Mutating a minibinder against UPF0102 protein CL3_25670

Target, the bacterial UPF0102 protein CL3_25670: MQEEKRRKGPAGRKSTRARGARHEELAAAFLEKQGYVILEKNFFCRTGEIDIIAREGDTLVFVEVKYRKDLAAGDPAEAVNERKQEKIRKAAAFYLYARGLSPEQPCRFDVVAILGSDFRLLRDAF

Starting binder: PPPPGSRSGRTRERRRRRRQQLYFLRAMEDFLRELLASGRASDEEEEEIYSQLEEIRRLMRRLR

Backbone model:
């Protein structure tokens, strides 16, 4: 009775989401050390999602976090594909509208690539 | 390709940033047009959307 009141997520989906949330927390801490101010994490909307929204100076920065355990799993510094870029741009457009921000707001799209425990910041990635 | 920070490299980088700005402005325009087409915006929201579309188009003209 008590357990059916809460969603018992499938182990795979919960485990994947939990791992993503941890890497986004680590990426946020890394960005703070780089001088970013973290505004939001895990922004979701109908058109897509943004892992981290931050500010660097007057620039609003939309950050994609990519993680690979090792290079056998692929290079996380590999470019974000165009379809994903468009989804992120659409989510960012919604964010500006929803927060009442001007289209003149300086914006940038960055990537934090995590390979094992090594972090790389790819500024202005797309 | 020219080294980053060189005259040719700065020109290529400036053009790349300009293209990315245009991509994002177009995404904003598309989003607002879709919002209008949905019929879900209030009269006040529609007025603001039209104002933002005009501003977006002005910004795009400056970048072209």
């Amino acid at each position: 009775m008590q357990e059916e009141k809460r969603r018992k997520g499938p182990a795979g989906r919960k485990s994947t989401r939990a791992r993503g949330a941890r890497h986004e927390e680590l990426a946020a801490a890394f960005l703070e050390k780089q001088g970013y101010v973290i505004l939001e994490k895990n922004f979701f909307c109908r058109t897509g999602e943004i892992d981290i929204i931050a500010r660097e100076g007057d620039t609003l920065v939309f950050v994609e976090v990519k993680y690979r355990k090792d290079l056998a799993a692929g290079d996380p510094a590999e470019a974000v594909n165009e379809r994903k870029q468009e989804k992120i741009r659409k989510a960012a457009a919604f964010y500006l509208y929803a927060r009442g921000l001007s289209p003149e707001q300086p914006c940038r799209f960055d990537v934090v690539a995590i390979l094992g425990s090594d972090f790389r910041l790819l500024r202005d990635a797309f | 390709p020219p080294p980053p920070g060189s005259r040719s490299g700065r020109t290529r980088e400036r053009r790349r940033r300009r293209r990315q700005q245009l991509y994002f402005l177009r995404a904003m325009e598309d989003f607002l047009r879709e919002l209008l087409a949905s019929g879900r915006a209030s009269d006040e929201e529609e007025e603001e959307i039209y104002s933002q579309l005009e501003e977006i188009r002005r910004l795009m003209r400056r970048l072209r």

All structures here are predicted, and every binding outcome is computed from them rather than measured.

1. What does F24L/I49L/L59V do to the starting binder? Its F24, in the first helix, lies against target R89, A92, A93, L96, C107 and F109. In its second helix, I49 touches target Y97, and L59 touches target P103 and E104.

Result: Computed binding goes down sharply, so the starting binder remains the working design. L24 no longer reaches R89, V59 loses P103, and L49 still meets Y97. The smaller side chains at 24 and 59 probably fill the interface less well, though no single mutation can be blamed.

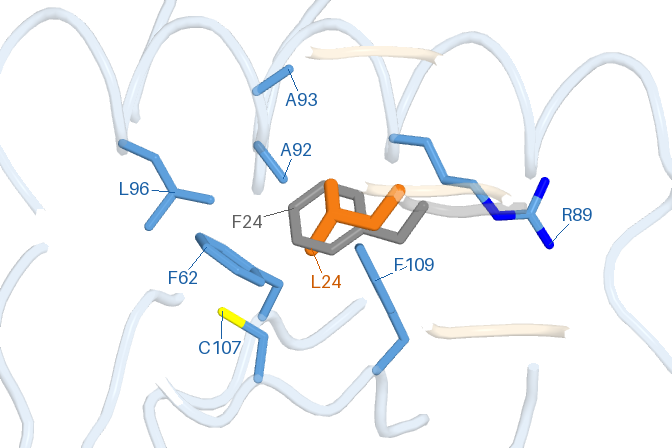
F24L beside target R89, A93, L96 and F109, with the old side chain in gray, the new one in orange and target residues in blue. Each close-up shows one of several predicted models, with close polar atoms joined by dashes; the discussion ignores those that don't recur across predictions.

2. E48, in the binder's second helix, has no lasting contact with the target. How does E48Y fare?

Result: Predicted affinity increases, and E48Y joins the working design. Y48 rests against target Y97, and salt bridges appear from binder E34 to target K90 and from binder R62 to target E104. An aromatic ring can cover the surface of Y97 better than a charged glutamate, which likely explains the gain.

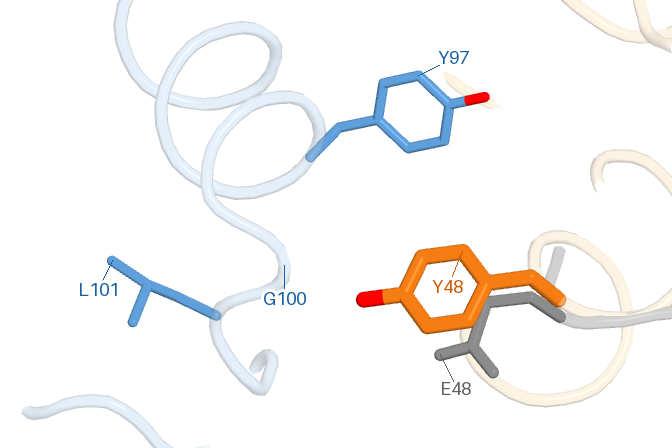
E48Y with target Y97, G100 and L101.

3. The binder's F31, in the first helix, contacts target A93, F94 and Y97. What follows from F31L?

Result: Computed binding stays about level, and the working design is unchanged. L31 keeps A93 and F94 but lets go of Y97, and the salt bridge from binder E34 to target K90 disappears. Other binder residues still surround Y97, which may make the ring at 31 dispensable.

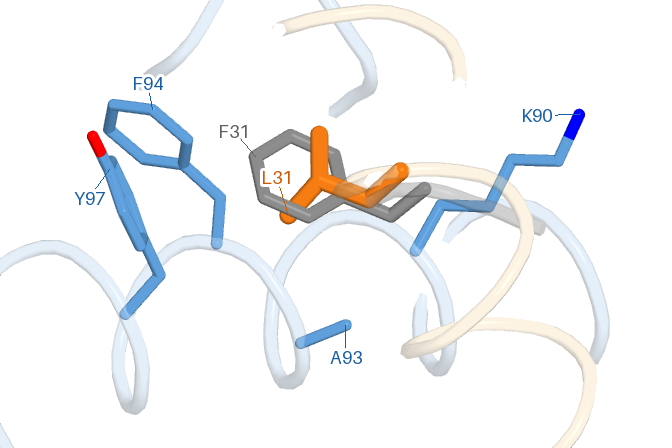
F31L with target K90, A93, F94 and Y97.

4. In the binder's first helix, E34 pairs with target K90 and L35 touches target Y97, while R58 in the second helix pairs with target E104. What is the effect of E34P/L35I/R58L?

Result: Predicted affinity decreases, and the candidate is set aside. I35 still touches Y97, but neither P34 nor L58 holds a contact. The lost charge pairs may contribute, as may proline, which cannot donate the backbone hydrogen bond a helix needs.

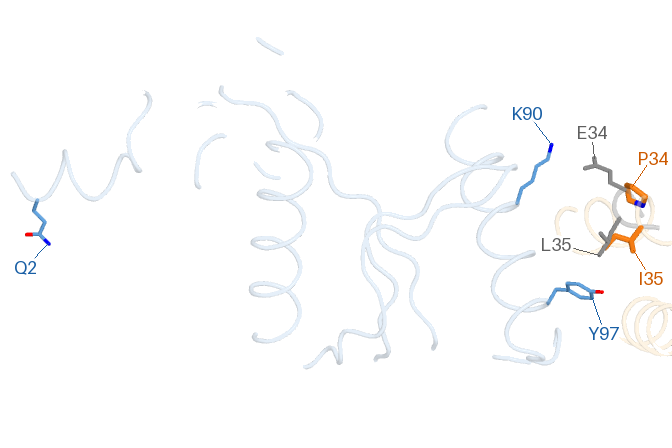
L35I and E34P with target Q2, K90 and Y97.

5. How does the interface respond to M28Q? The binder's M28, in the first helix, sits against target A93, L96 and P103.

Result: There is little change in computed binding, so M28 stays. Q28 retains A93 and P103 but not L96, and binder Q52 gains a hydrogen bond to the backbone of target L101. Glutamine is close to methionine in length, which may let it fill much the same space despite its polar tip.

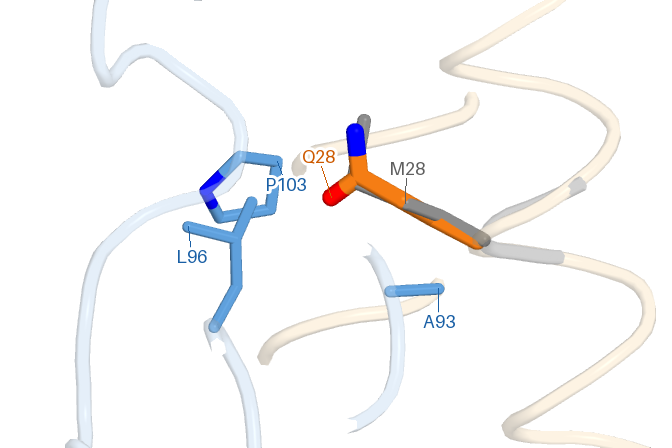
M28Q with target A93, L96 and P103.

6. What happens when F31A trims the binder's ring, which touches target A93, F94 and Y97, to a methyl group?

Result: Predicted affinity is roughly unchanged, and the working design keeps F31. A31 gives up those contacts and touches target K90 instead. Together with F31L, this suggests that the ring contributes less than its place in the interface would imply.

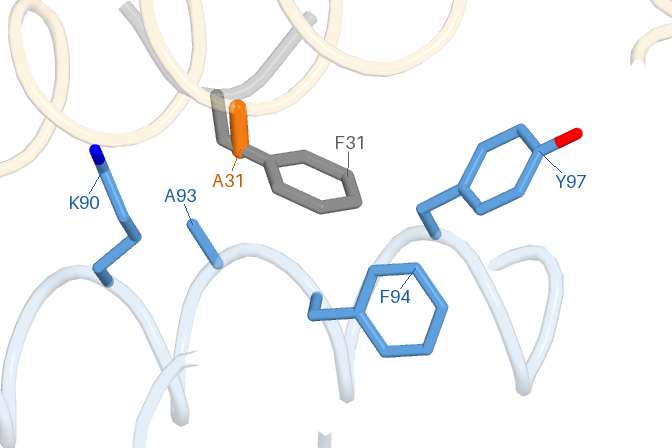
F31A with target K90, A93, F94 and Y97.

7. The candidate F24M/A27L/E34D alters the binder's first helix. F24 occupies the target patch running from R89 to F109, A27 touches target R89, and E34 pairs with target K90. Which way does the prediction move?

Result: Computed binding goes down, and none of the mutations is kept. M24 misses L96 and C107, L27 touches both R89 and K90, and the shorter D34 forms no salt bridge. Binder Q20 also leaves target F126. Flexible methionine may fill the patch less well than a flat ring, or the bulkier L27 may shift the helix.

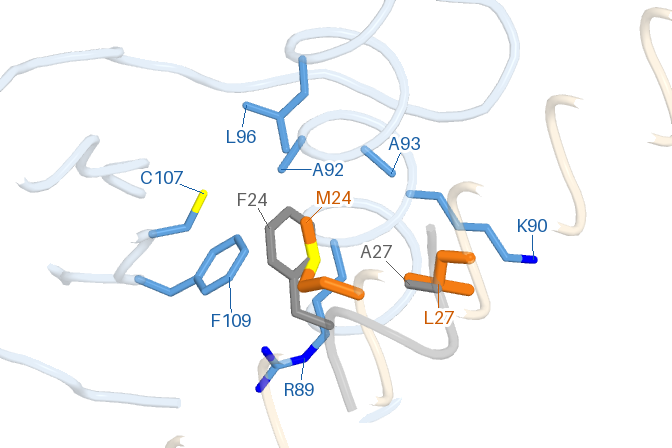
F24M and A27L with target R89, K90, A93, L96, C107 and F109.

8. What comes of R17N/E55F/L59K? The binder's R17, in the first helix, only grazes target D124. In its second helix, E55 hydrogen-bonds to target S102, touches P103 and lies near the like charge of E104, while L59 rests on P103 and E104.

Result: A decrease in predicted affinity leaves the working design as it is. N17 remains marginal, F55 meets P103 and E104 without the hydrogen bond, and K59 makes no lasting contact despite the acidic E104 nearby. The salt bridges from binder R16 to target D124 and from binder E34 to target K90 also go. Losing nonpolar contact at 59 is one plausible cause among several.

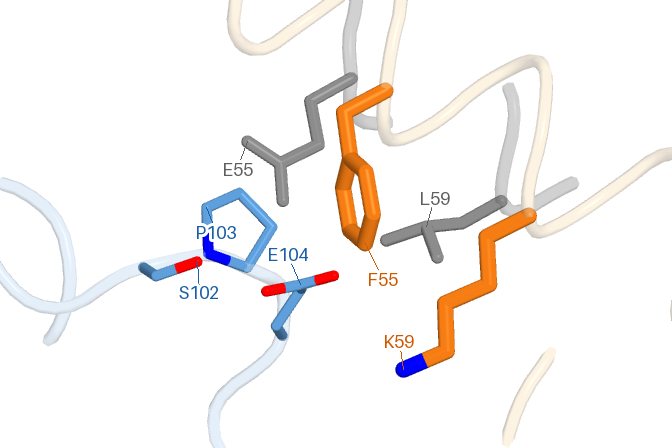
E55F and L59K with target S102, P103 and E104.

9. Along the binder's first helix, Q20 touches target F126, F31 touches target A93, F94 and Y97, and L35 also meets Y97. How does Q20M/F31H/L35H perform?

Result: Computed binding goes down steeply, and the candidate is dropped. The prediction cannot place this binder reliably, so there are no new contacts to interpret. Neighboring polar histidines may suit the largely nonpolar surface around Y97 poorly, but Q20M could also be involved.

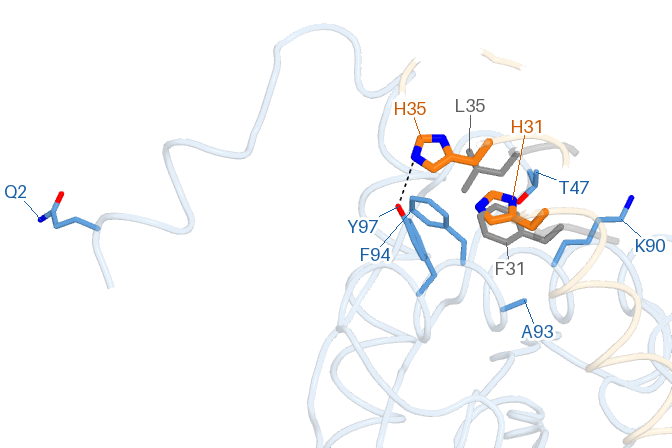
F31H and L35H with target K90, A93, F94 and Y97.

10. The binder's E45, early in the second helix, just brushes target Y97. What does E45F do?

Result: Predicted affinity decreases by a large margin, so E45 stays. F45 does lie against Y97, but binder L32 loses that residue, binder F31 loses target A93, and binder E34 loses its salt bridge to target K90. The added ring probably crowds an occupied site and displaces the first helix.

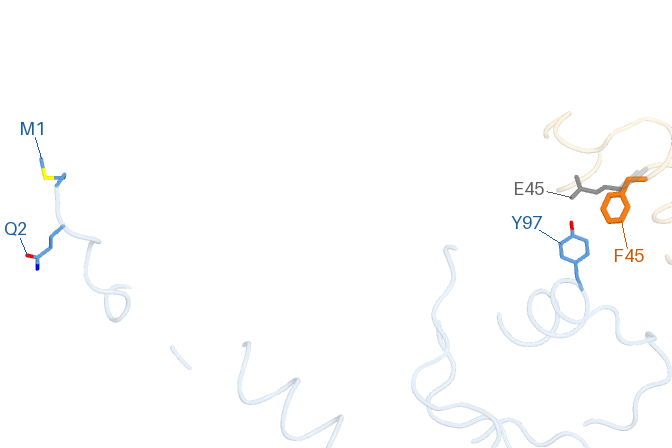
E45F with target M1, Q2 and Y97.

11. In the binder's first helix, Q20 touches target F126, Y23 lies along target R89, and D30 has no stable partner. What is the outcome of Q20H/Y23K/D30S?

Result: Computed binding goes up, and the working design now carries these mutations along with E48Y. H20 keeps F126 while touching and hydrogen-bonding to target D124, and S30 hydrogen-bonds to target K90. K23 still lies along R89, although both are positive. The new hydrogen bonds may account for the gain, but the credit belongs to the set as a whole.

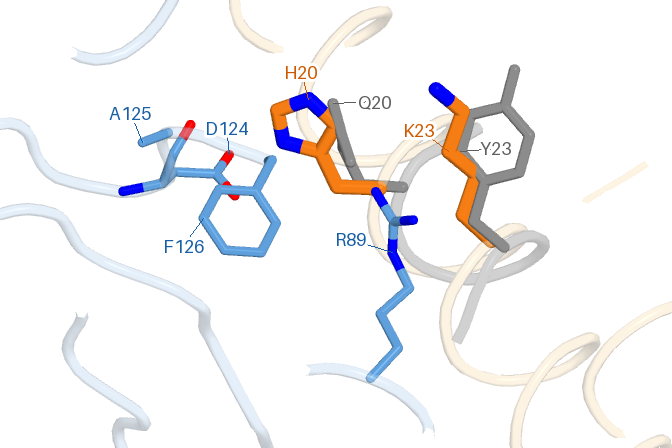
Q20H and Y23K with target R89, D124, A125 and F126.

12. What does F24A/F31L/R40K do? The binder's F24 covers the target patch that includes A92, L96 and F109, its F31 meets target A93, F94 and Y97, and its loop residue R40 sits near the like charge of target R46.

Result: The decrease in predicted affinity is large, and the candidate is discarded. No dependable bound arrangement emerges. F31L alone made little difference earlier and R40K preserves the charge, so removing the ring at 24 is the likeliest cause, though it is not tested alone.

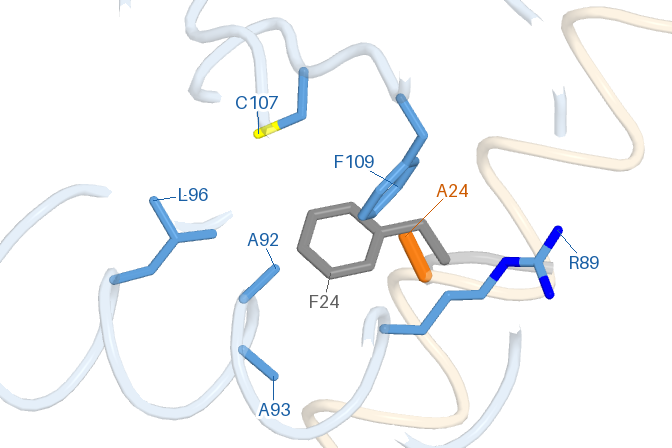
F24A with target R89, A92, A93, L96, C107 and F109.

13. The binder's Q52, in the second helix, rests against target P103. Does Q52R make a difference?

Result: Computed binding holds about steady, and Q52 is retained. R52 also rests on P103, and binder E55 gains a hydrogen bond to target S102. Either side chain can offer its methylene groups to the proline, which may be all this contact needs.

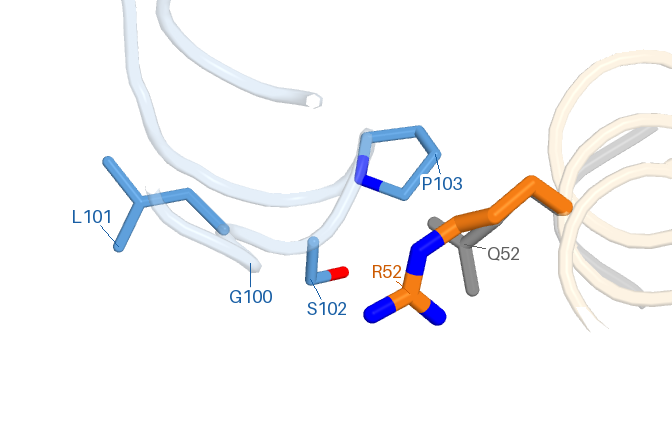
Q52R with target G100, L101, S102 and P103.

14. How does F31L fare in the working design that now includes H20, K23 and S30? The binder's F31 still contacts target A93, F94 and Y97.

Result: Once more, predicted affinity hardly moves, and the mutation is not adopted. L31 keeps A93 and F94 without reaching Y97, and binder K23 gains a salt bridge to target E82. The tolerance for leucine appears to hold in both backgrounds.

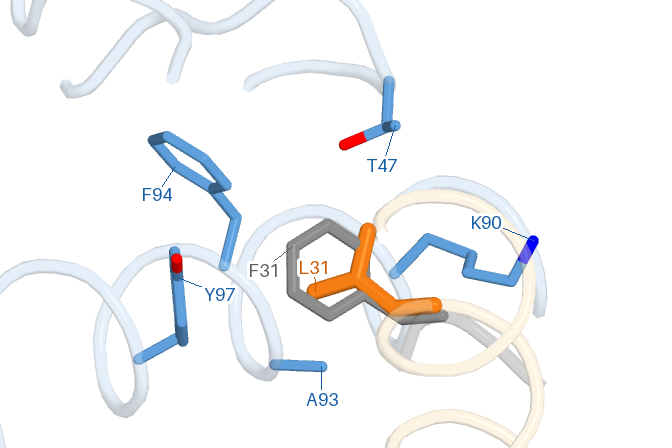
F31L with target T47, K90, A93, F94 and Y97.

15. In the binder's first helix, R17 skims target D124, A27 touches target R89, and F31 meets target A93, F94 and Y97. What follows from R17K/A27G/F31Y?

Result: Computed binding goes down, so the working design stands. K17 stays peripheral, and G27 loses R89 and only brushes A93. Y31 keeps the old contacts and adds target T47, while the hydrogen bond from binder S30 to target K90 is lost. Glycine may loosen the helix, or the tyrosine hydroxyl may fit awkwardly, and this candidate cannot separate the two.

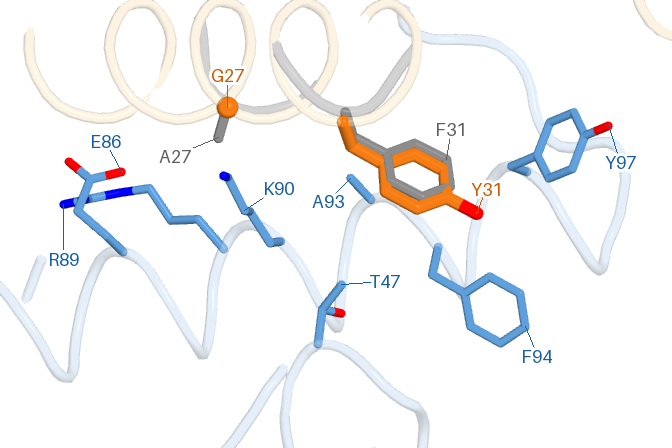
F31Y and A27G with target T47, R89, K90, A93, F94 and Y97.

16. What happens with M28Q/F31L/Q52R together? The binder's M28 now touches target A93 and P103, its F31 touches target A93, F94 and Y97, and its Q52 touches P103.

Result: Predicted affinity remains about the same, and the combination is not kept. Q28 preserves its contacts and L31 loses Y97, while R52 adds Y97 and a hydrogen bond to the backbone of target L101. Binder H20, E45 and Y48 gain hydrogen bonds as S30 loses one. The contacts do not explain why these additions bring no clear benefit.

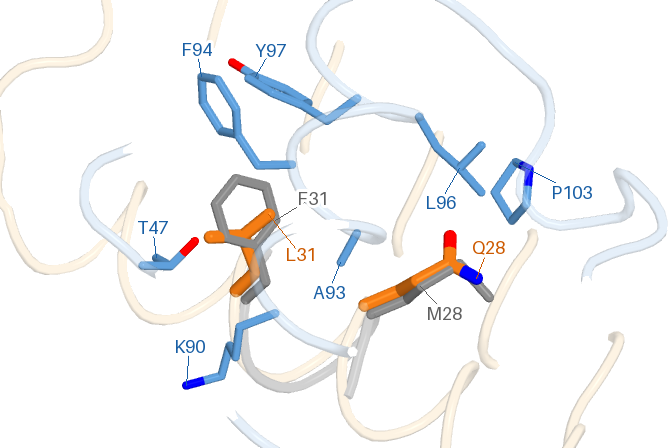
F31L and M28Q with target A93, F94, L96, Y97 and P103.

The best design overall is candidate 11, which carries Q20H/Y23K/D30S/E48Y and has a confidently modelled interface and higher predicted affinity than the starting binder.

Final binder: PPPPGSRSGRTRERRRRRRHQLKFLRAMESFLRELLASGRASDEEEEYIYSQLEEIRRLMRRLR

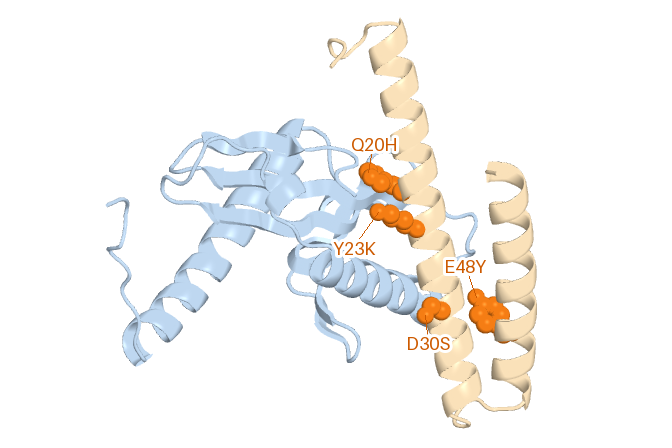
The whole final complex, with the target in pale blue, the binder in pale orange and the side chains that differ from the start as orange spheres.

The predictions favor phenylalanine at binder position 24, covering target R89, A92, A93, L96, C107 and F109. Every candidate replacing it has lower computed binding, although each also carries other mutations. Around target Y97, they favor tyrosine at binder position 48, the only gain traced to a single mutation, alongside the nonpolar L32, L35 and I49. Target P103 is covered by binder M28, Q52, E55, I56 and L59, and both candidates replacing L59 fare worse.

At the polar edges, the predictions favor binder H20, K23 and S30 as a set, with H20 hydrogen-bonding to target D124 and S30 to target K90, which also pairs with binder E34. There is latitude elsewhere in the binder: position 28 accepts glutamine, 31 accepts leucine or alanine, and 52 accepts arginine.

The clearest thing to avoid is phenylalanine at binder position 45. With less certainty, since these come from combined mutations, the predictions also argue against smaller side chains at 24, valine or lysine at 59, histidines at both 31 and 35, and glycine or proline within the first helix.